# A nanobody against an XRE family transcriptional regulator

The site on this XRE family transcriptional regulator from Lactobacillales poses a problem of mixed chemistry. Acidic, basic and hydrophobic side chains share a patch of helices and loops, and a binder has to pay for the water it displaces from each polar group. Our binder is a 113-residue nanobody.

Target sequence: MYADKDKIEWLLFESGKSLYEIQKKSGVAATTVADLAHKRSSIERMRFDNAAKLTKLADQLKEEATE

Starting nanobody: EVQLVESGGGVVQPGGSLRLSCVASRINFRLEIAAWYRQTPGNQRDWLATINYGGDTRYADSVKGRFTVSRDNAKNTVYLQMNSLRPEDTALYYCRDNIYGYWGQGTLVTVSS

All structures and binding outcomes here are computed estimates, and none has been measured. Numbering is sequential along each chain and follows no antibody scheme. Every edit is made in the nanobody, on the best design so far.

## The contacts with target His38 and Phe13

We begin with p.Glu32Ile in CDR1, where the glutamate packs on target His38. Against the starting design, predicted binding favors the start. The variant cannot be placed reliably on the target, so any reason is a guess, but a carboxylate may suit a histidine neighbor better than a hydrocarbon does.

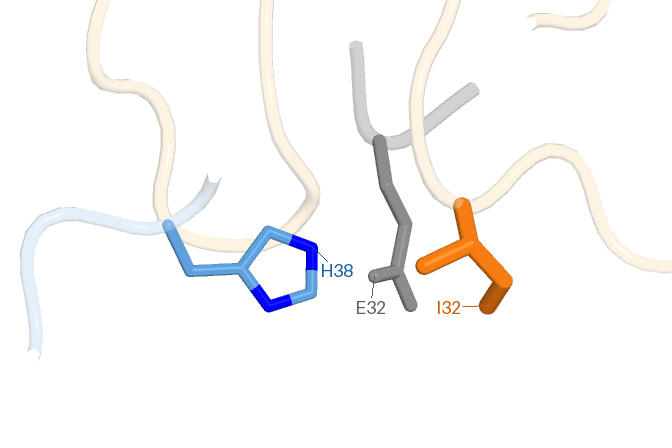
The p.Glu32Ile edit beside target His38, with the old side chain gray, the new one orange and target residues blue, as in all close-ups. In every panel, a dashed line is a polar contact in that particular model; the text follows the consensus of the predictions, so the two can differ.

Next is p.Thr50Leu in CDR2. The threonine packs on target Phe13 and hydrogen-bonds to its backbone. With this edit, the start is expected to remain the better binder. No dependable pose emerges, and leucine may give up the hydroxyl without offering a shape that compensates.

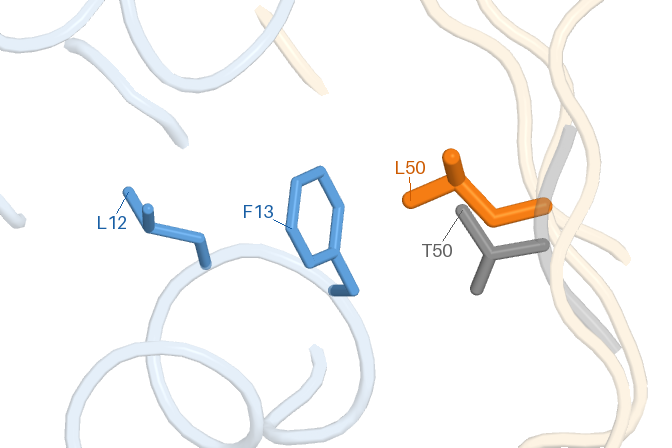
The p.Thr50Leu edit with target Leu12 and Phe13.

The edit p.Thr50Gln replaces that same contact with target Phe13 by a longer polar side chain. The predicted effect on binding is a reduction. The geometry is again uncertain, but hydrogen-bonding capacity alone does not seem sufficient here.

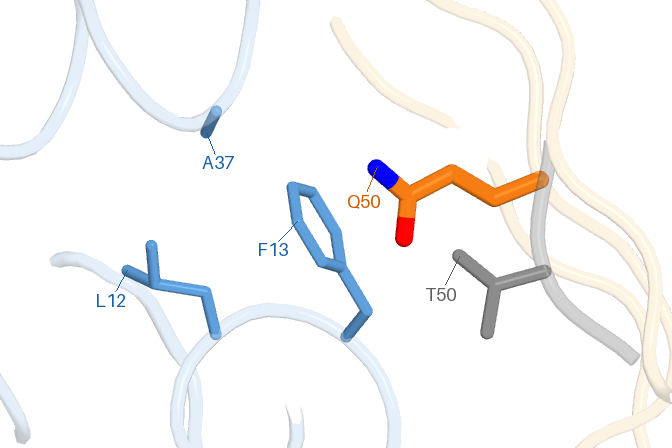
The p.Thr50Gln edit with target Leu12, Phe13 and Ala37.

With p.Glu32Thr we return to the glutamate lying against target His38. This nanobody is predicted to attach less firmly, and its placement is unresolved. Both replacements are shorter, β-branched and uncharged, so glutamate's reach or its charge could be what matters.

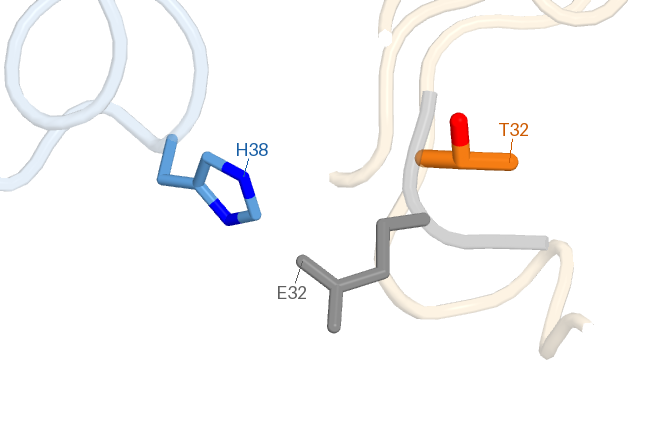
The p.Glu32Thr edit beside target His38.

## CDR3 and the rim around target Ala37

In CDR3, p.Asn98Glu changes a residue whose backbone hydrogen-bonds to the backbone of target Leu19. In predicted binding, this is a step backward. The model settles on no clear arrangement, though a charge close to the target's loop could be costly to strip of water.

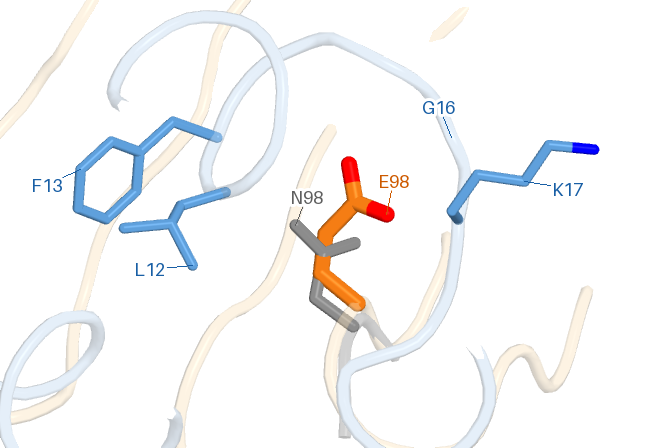
The p.Asn98Glu variant laid onto the earlier design's pose, with target Leu12, Phe13, Gly16 and Lys17.

The edit p.Asn52Tyr enlarges a CDR2 residue that only grazes target Ala37, His38 and Lys39. The computed advantage goes to the starting design. There is no trustworthy complex to inspect, but the ring may be too large for this spot.

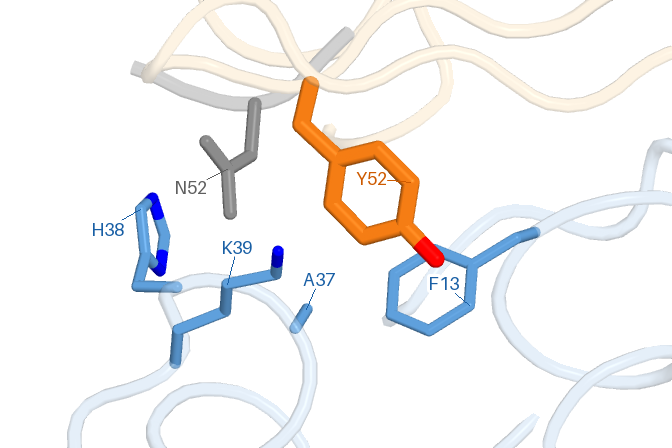
The p.Asn52Tyr edit with target Phe13, Ala37, His38 and Lys39.

Back in CDR3, p.Tyr100Lys replaces a ring that just brushes target Ser18. If it goes ahead, the start is predicted to stay the stronger binder. The variant's pose is doubtful, and so faint an original contact does not explain the loss.

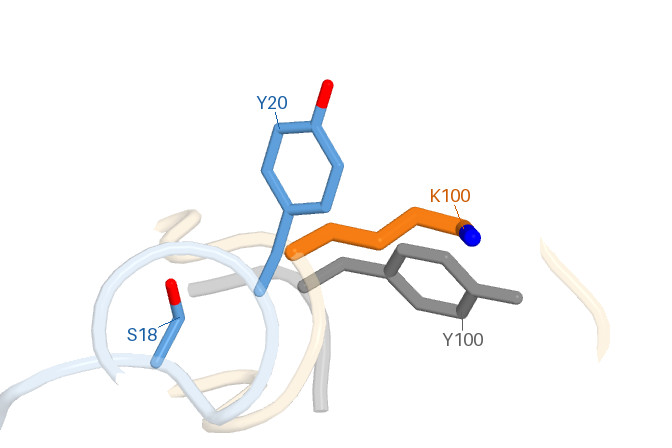
The p.Tyr100Lys edit with target Ser18 and Tyr20.

In CDR1, p.Ile33His alters a side chain packed against target Ala37 and His38. The modelled effect is weaker binding. No convincing docking results, and I suspect that a polar ring is a poor substitute for this hydrophobic contact.

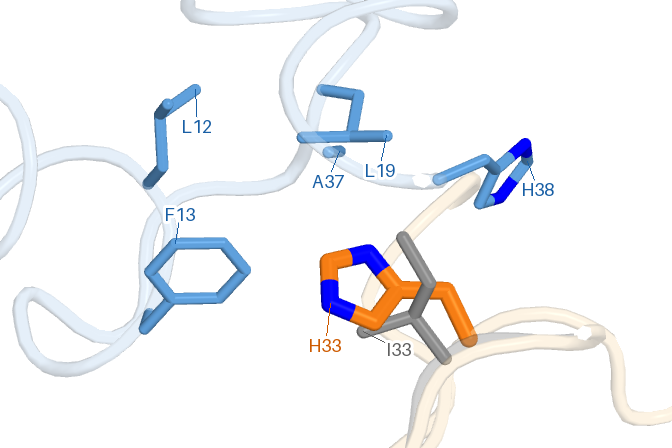
The p.Ile33His edit with target Leu12, Phe13, Leu19, Ala37 and His38.

## The face formed by target Phe13, Ala37 and Lys39

The edit p.Thr50Phe removes the threonine that packs on target Phe13 and bonds to its backbone. Carrying it, the nanobody is predicted to attach more firmly, and this becomes the best design so far. Phe50 keeps the packing without the hydrogen bond. Elsewhere, nanobody Asn52 gains a bond to the backbone of target Ala37, while nanobody Ile99 loses its packing on target Leu19. A broad, nonpolar ring against another ring plausibly supplies what leucine and glutamine could not.

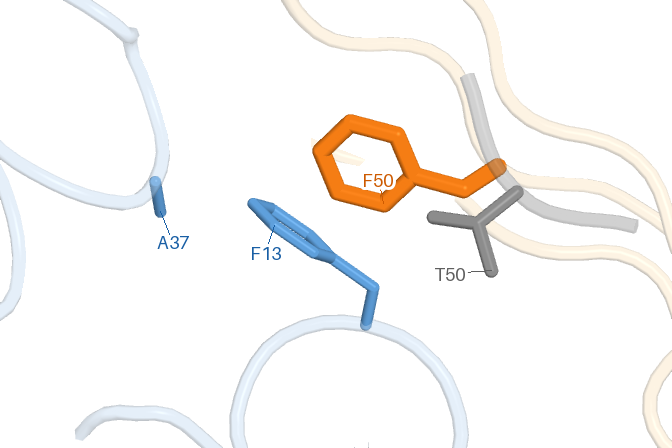
The p.Thr50Phe edit with target Phe13 and Ala37.

On that background comes p.Asp56Tyr, at a CDR2 aspartate that packs on target Lys39. In predicted binding it is an improvement, so it is carried forward with Phe50. Tyr56 packs on both Lys39 and Phe13 of the target, although framework Trp47 loses its hydrogen bond to the Phe13 backbone. The aspartate made no salt bridge, and a ring that covers both target side chains probably uses the position better.

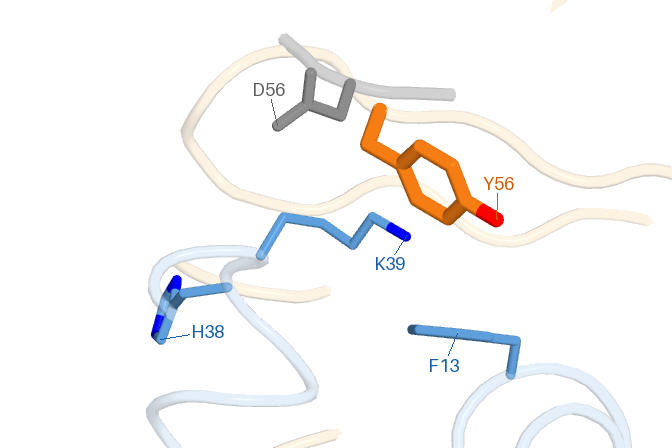
The p.Asp56Tyr edit with target Phe13, His38 and Lys39.

Now p.Ile33His is tested in this newer background, again replacing the isoleucine on target Ala37 and His38. The prediction favors the best design so far by a wide margin. His33 keeps both packing contacts and even adds a hydrogen bond to target His38. That bond may not repay the cost of burying a polar ring, which would fit the losses in both backgrounds.

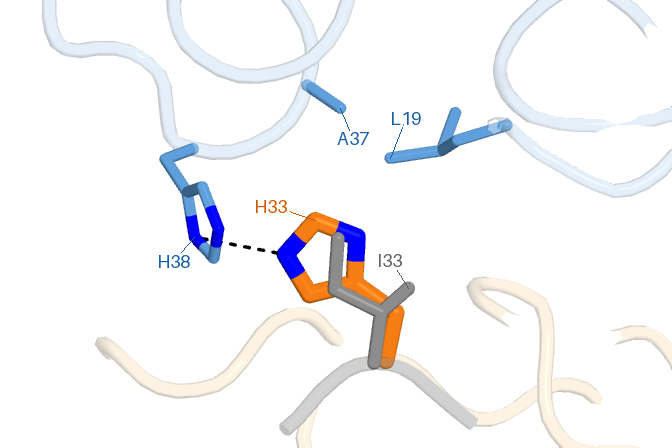
The p.Ile33His edit with target Leu19, Ala37 and His38.

With p.Phe50His, the ring packed on target Phe13 becomes an imidazole. The best design so far is expected to remain much the better binder. The variant has no well-defined pose, but the result suggests that aromaticity is not enough and that phenylalanine's size and hydrophobicity count.

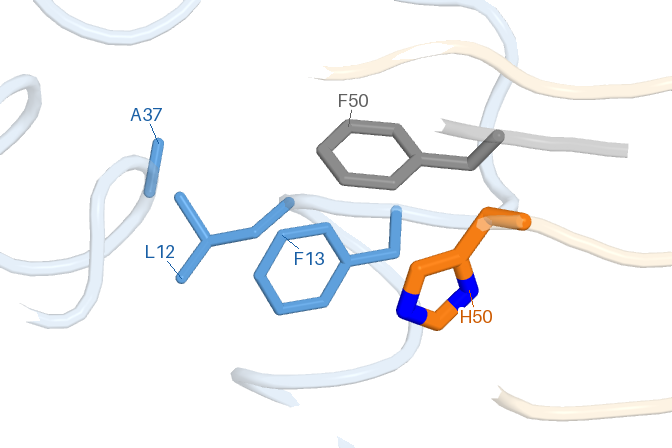
The p.Phe50His edit with target Leu12, Phe13 and Ala37.

## The target's Ser18 loop and flanking helices

The edit p.Asn98Leu revisits the CDR3 residue that pairs, backbone to backbone, with target Leu19. The predicted effect is a large improvement, and Leu98 joins Phe50 and Tyr56 in the best design so far. The backbone bond persists, and the leucine now packs on target Ser18. Since that bond needs no polar side chain, leucine can probably add buried surface cheaply, whereas glutamate would bring a charge into the same space.

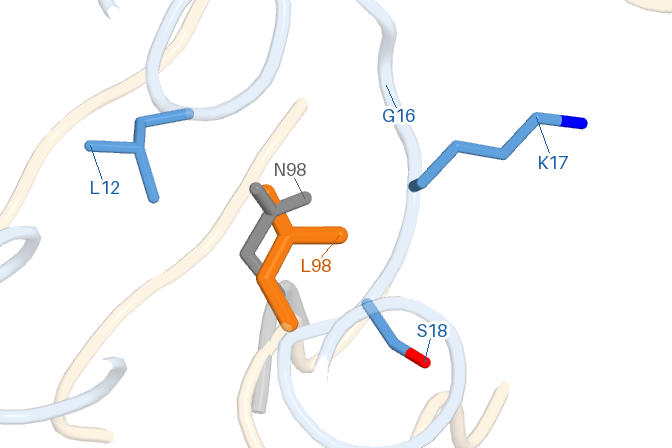
The p.Asn98Leu edit with target Leu12, Gly16, Lys17 and Ser18.

Next, p.Phe50Val shrinks the side chain resting on target Phe13. This nanobody is modelled as attaching less firmly. Val50 still touches Phe13, but other contacts shift. Nanobody Trp47 and Ile99 gain hydrogen bonds to the backbones of target Phe13 and Leu19, respectively. Framework Tyr37 loses its bond and packing to target Gly16, and nanobody Arg58 stops packing on target Glu14. The smaller residue seems to seat the whole interface differently.

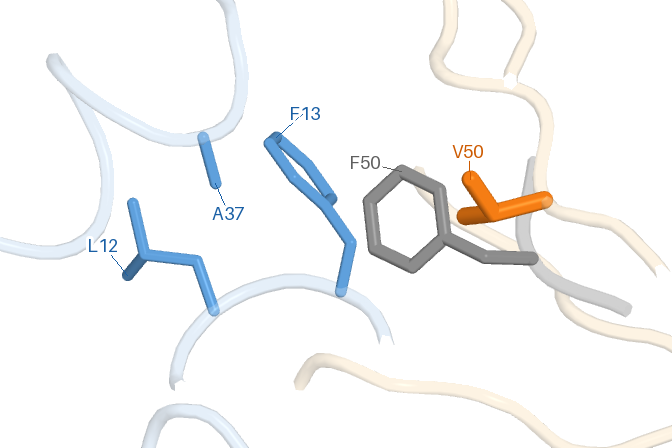
The p.Phe50Val edit with target Leu12, Phe13 and Ala37.

In CDR2, p.Arg58Ser replaces an arginine that by now forms salt bridges with target Glu9 and Glu14 and packs on Phe13 and Glu14. In predicted binding, this is a long step backward. Ser58 retains only the Phe13 contact, and the likely cause is that it has neither the charge nor the length to engage the two acids.

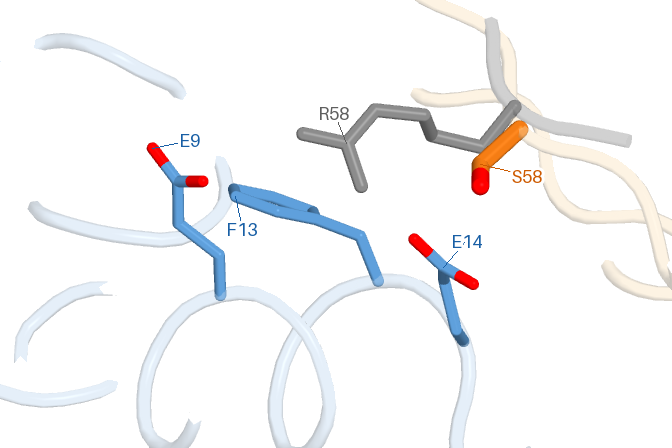
The p.Arg58Ser edit with target Glu9, Phe13 and Glu14.

The edit p.Ile99Val trims a CDR3 residue that currently packs on target Leu19 and shares a backbone hydrogen bond with target Tyr20. The computed comparison is about a tie, so isoleucine stays. Val99 keeps the backbone bond but loses the packing, which nanobody Ile33 takes up, while nanobody Arg96 loses a salt bridge with target Glu21. These changes may roughly cancel.

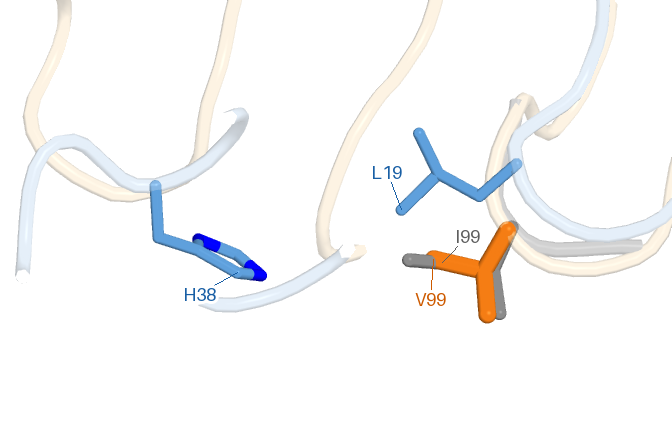
The p.Ile99Val edit with target Leu19 and His38.

The edit p.Asn52Gln adds one methylene to the asparagine that hydrogen-bonds to the backbone of target Ala37. If it is made, the best design so far is predicted to bind far better than the variant. No credible pose is found. Taken with the tyrosine result, this suggests a tight spot where a longer side chain cannot fit or make the same bond.

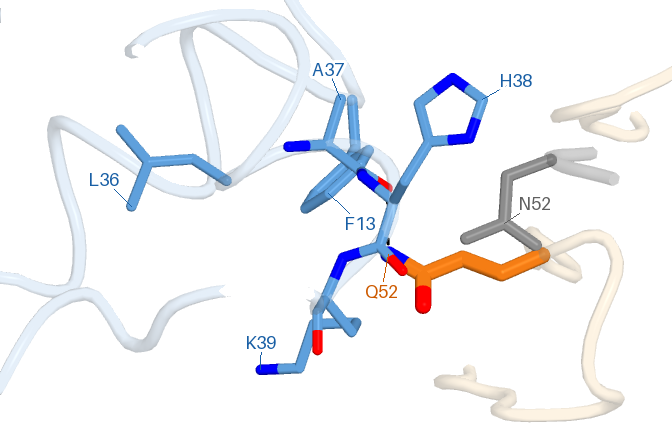
The p.Asn52Gln edit with target Phe13, Leu36, Ala37, His38 and Lys39.

## What the target wants from a binder

The best design overall is p.Thr50Phe + p.Asp56Tyr + p.Asn98Leu. It is predicted to bind far better than the start, and its interface is modelled with confidence.

Final nanobody: EVQLVESGGGVVQPGGSLRLSCVASRINFRLEIAAWYRQTPGNQRDWLAFINYGGYTRYADSVKGRFTVSRDNAKNTVYLQMNSLRPEDTALYYCRDLIYGYWGQGTLVTVSS

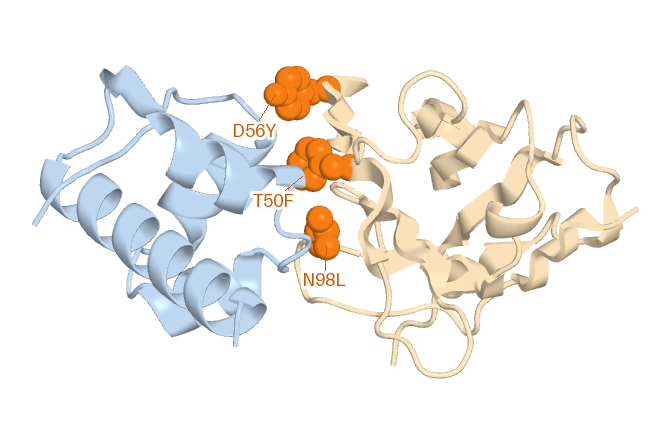
The whole final complex, with the target pale blue, the nanobody pale orange and the side chains that differ from the start as orange spheres.

The predictions favor aromatic cover for target Phe13, from phenylalanine at nanobody position 50 and tyrosine at 56, which also reaches target Lys39. Beside them, they favor a long, positive side chain at 58 for target Glu9 and Glu14. Near target Ala37, they prefer the hydrophobic isoleucine at 33 and the short amide of asparagine at 52.

In CDR3, they favor leucine at 98 against target Ser18 and accept isoleucine or valine at 99, with the backbones of these two positions bonded to target Leu19 and Tyr20. Nanobody Tyr37, Trp47 and Arg96 complete the modelled interface around target Glu14, Gly16 and Glu21, though none was edited.

The predictions argue against aliphatic or polar substitutes for the nanobody's Phe50, histidine at 33, larger residues at 52, serine at 58 and an acid at 98. With less structural support, they also favor leaving its Glu32 and Tyr100 alone. An added hydrogen bond is no guarantee of better predicted binding here, and the gains all come from larger nonpolar surfaces in positions that suit them.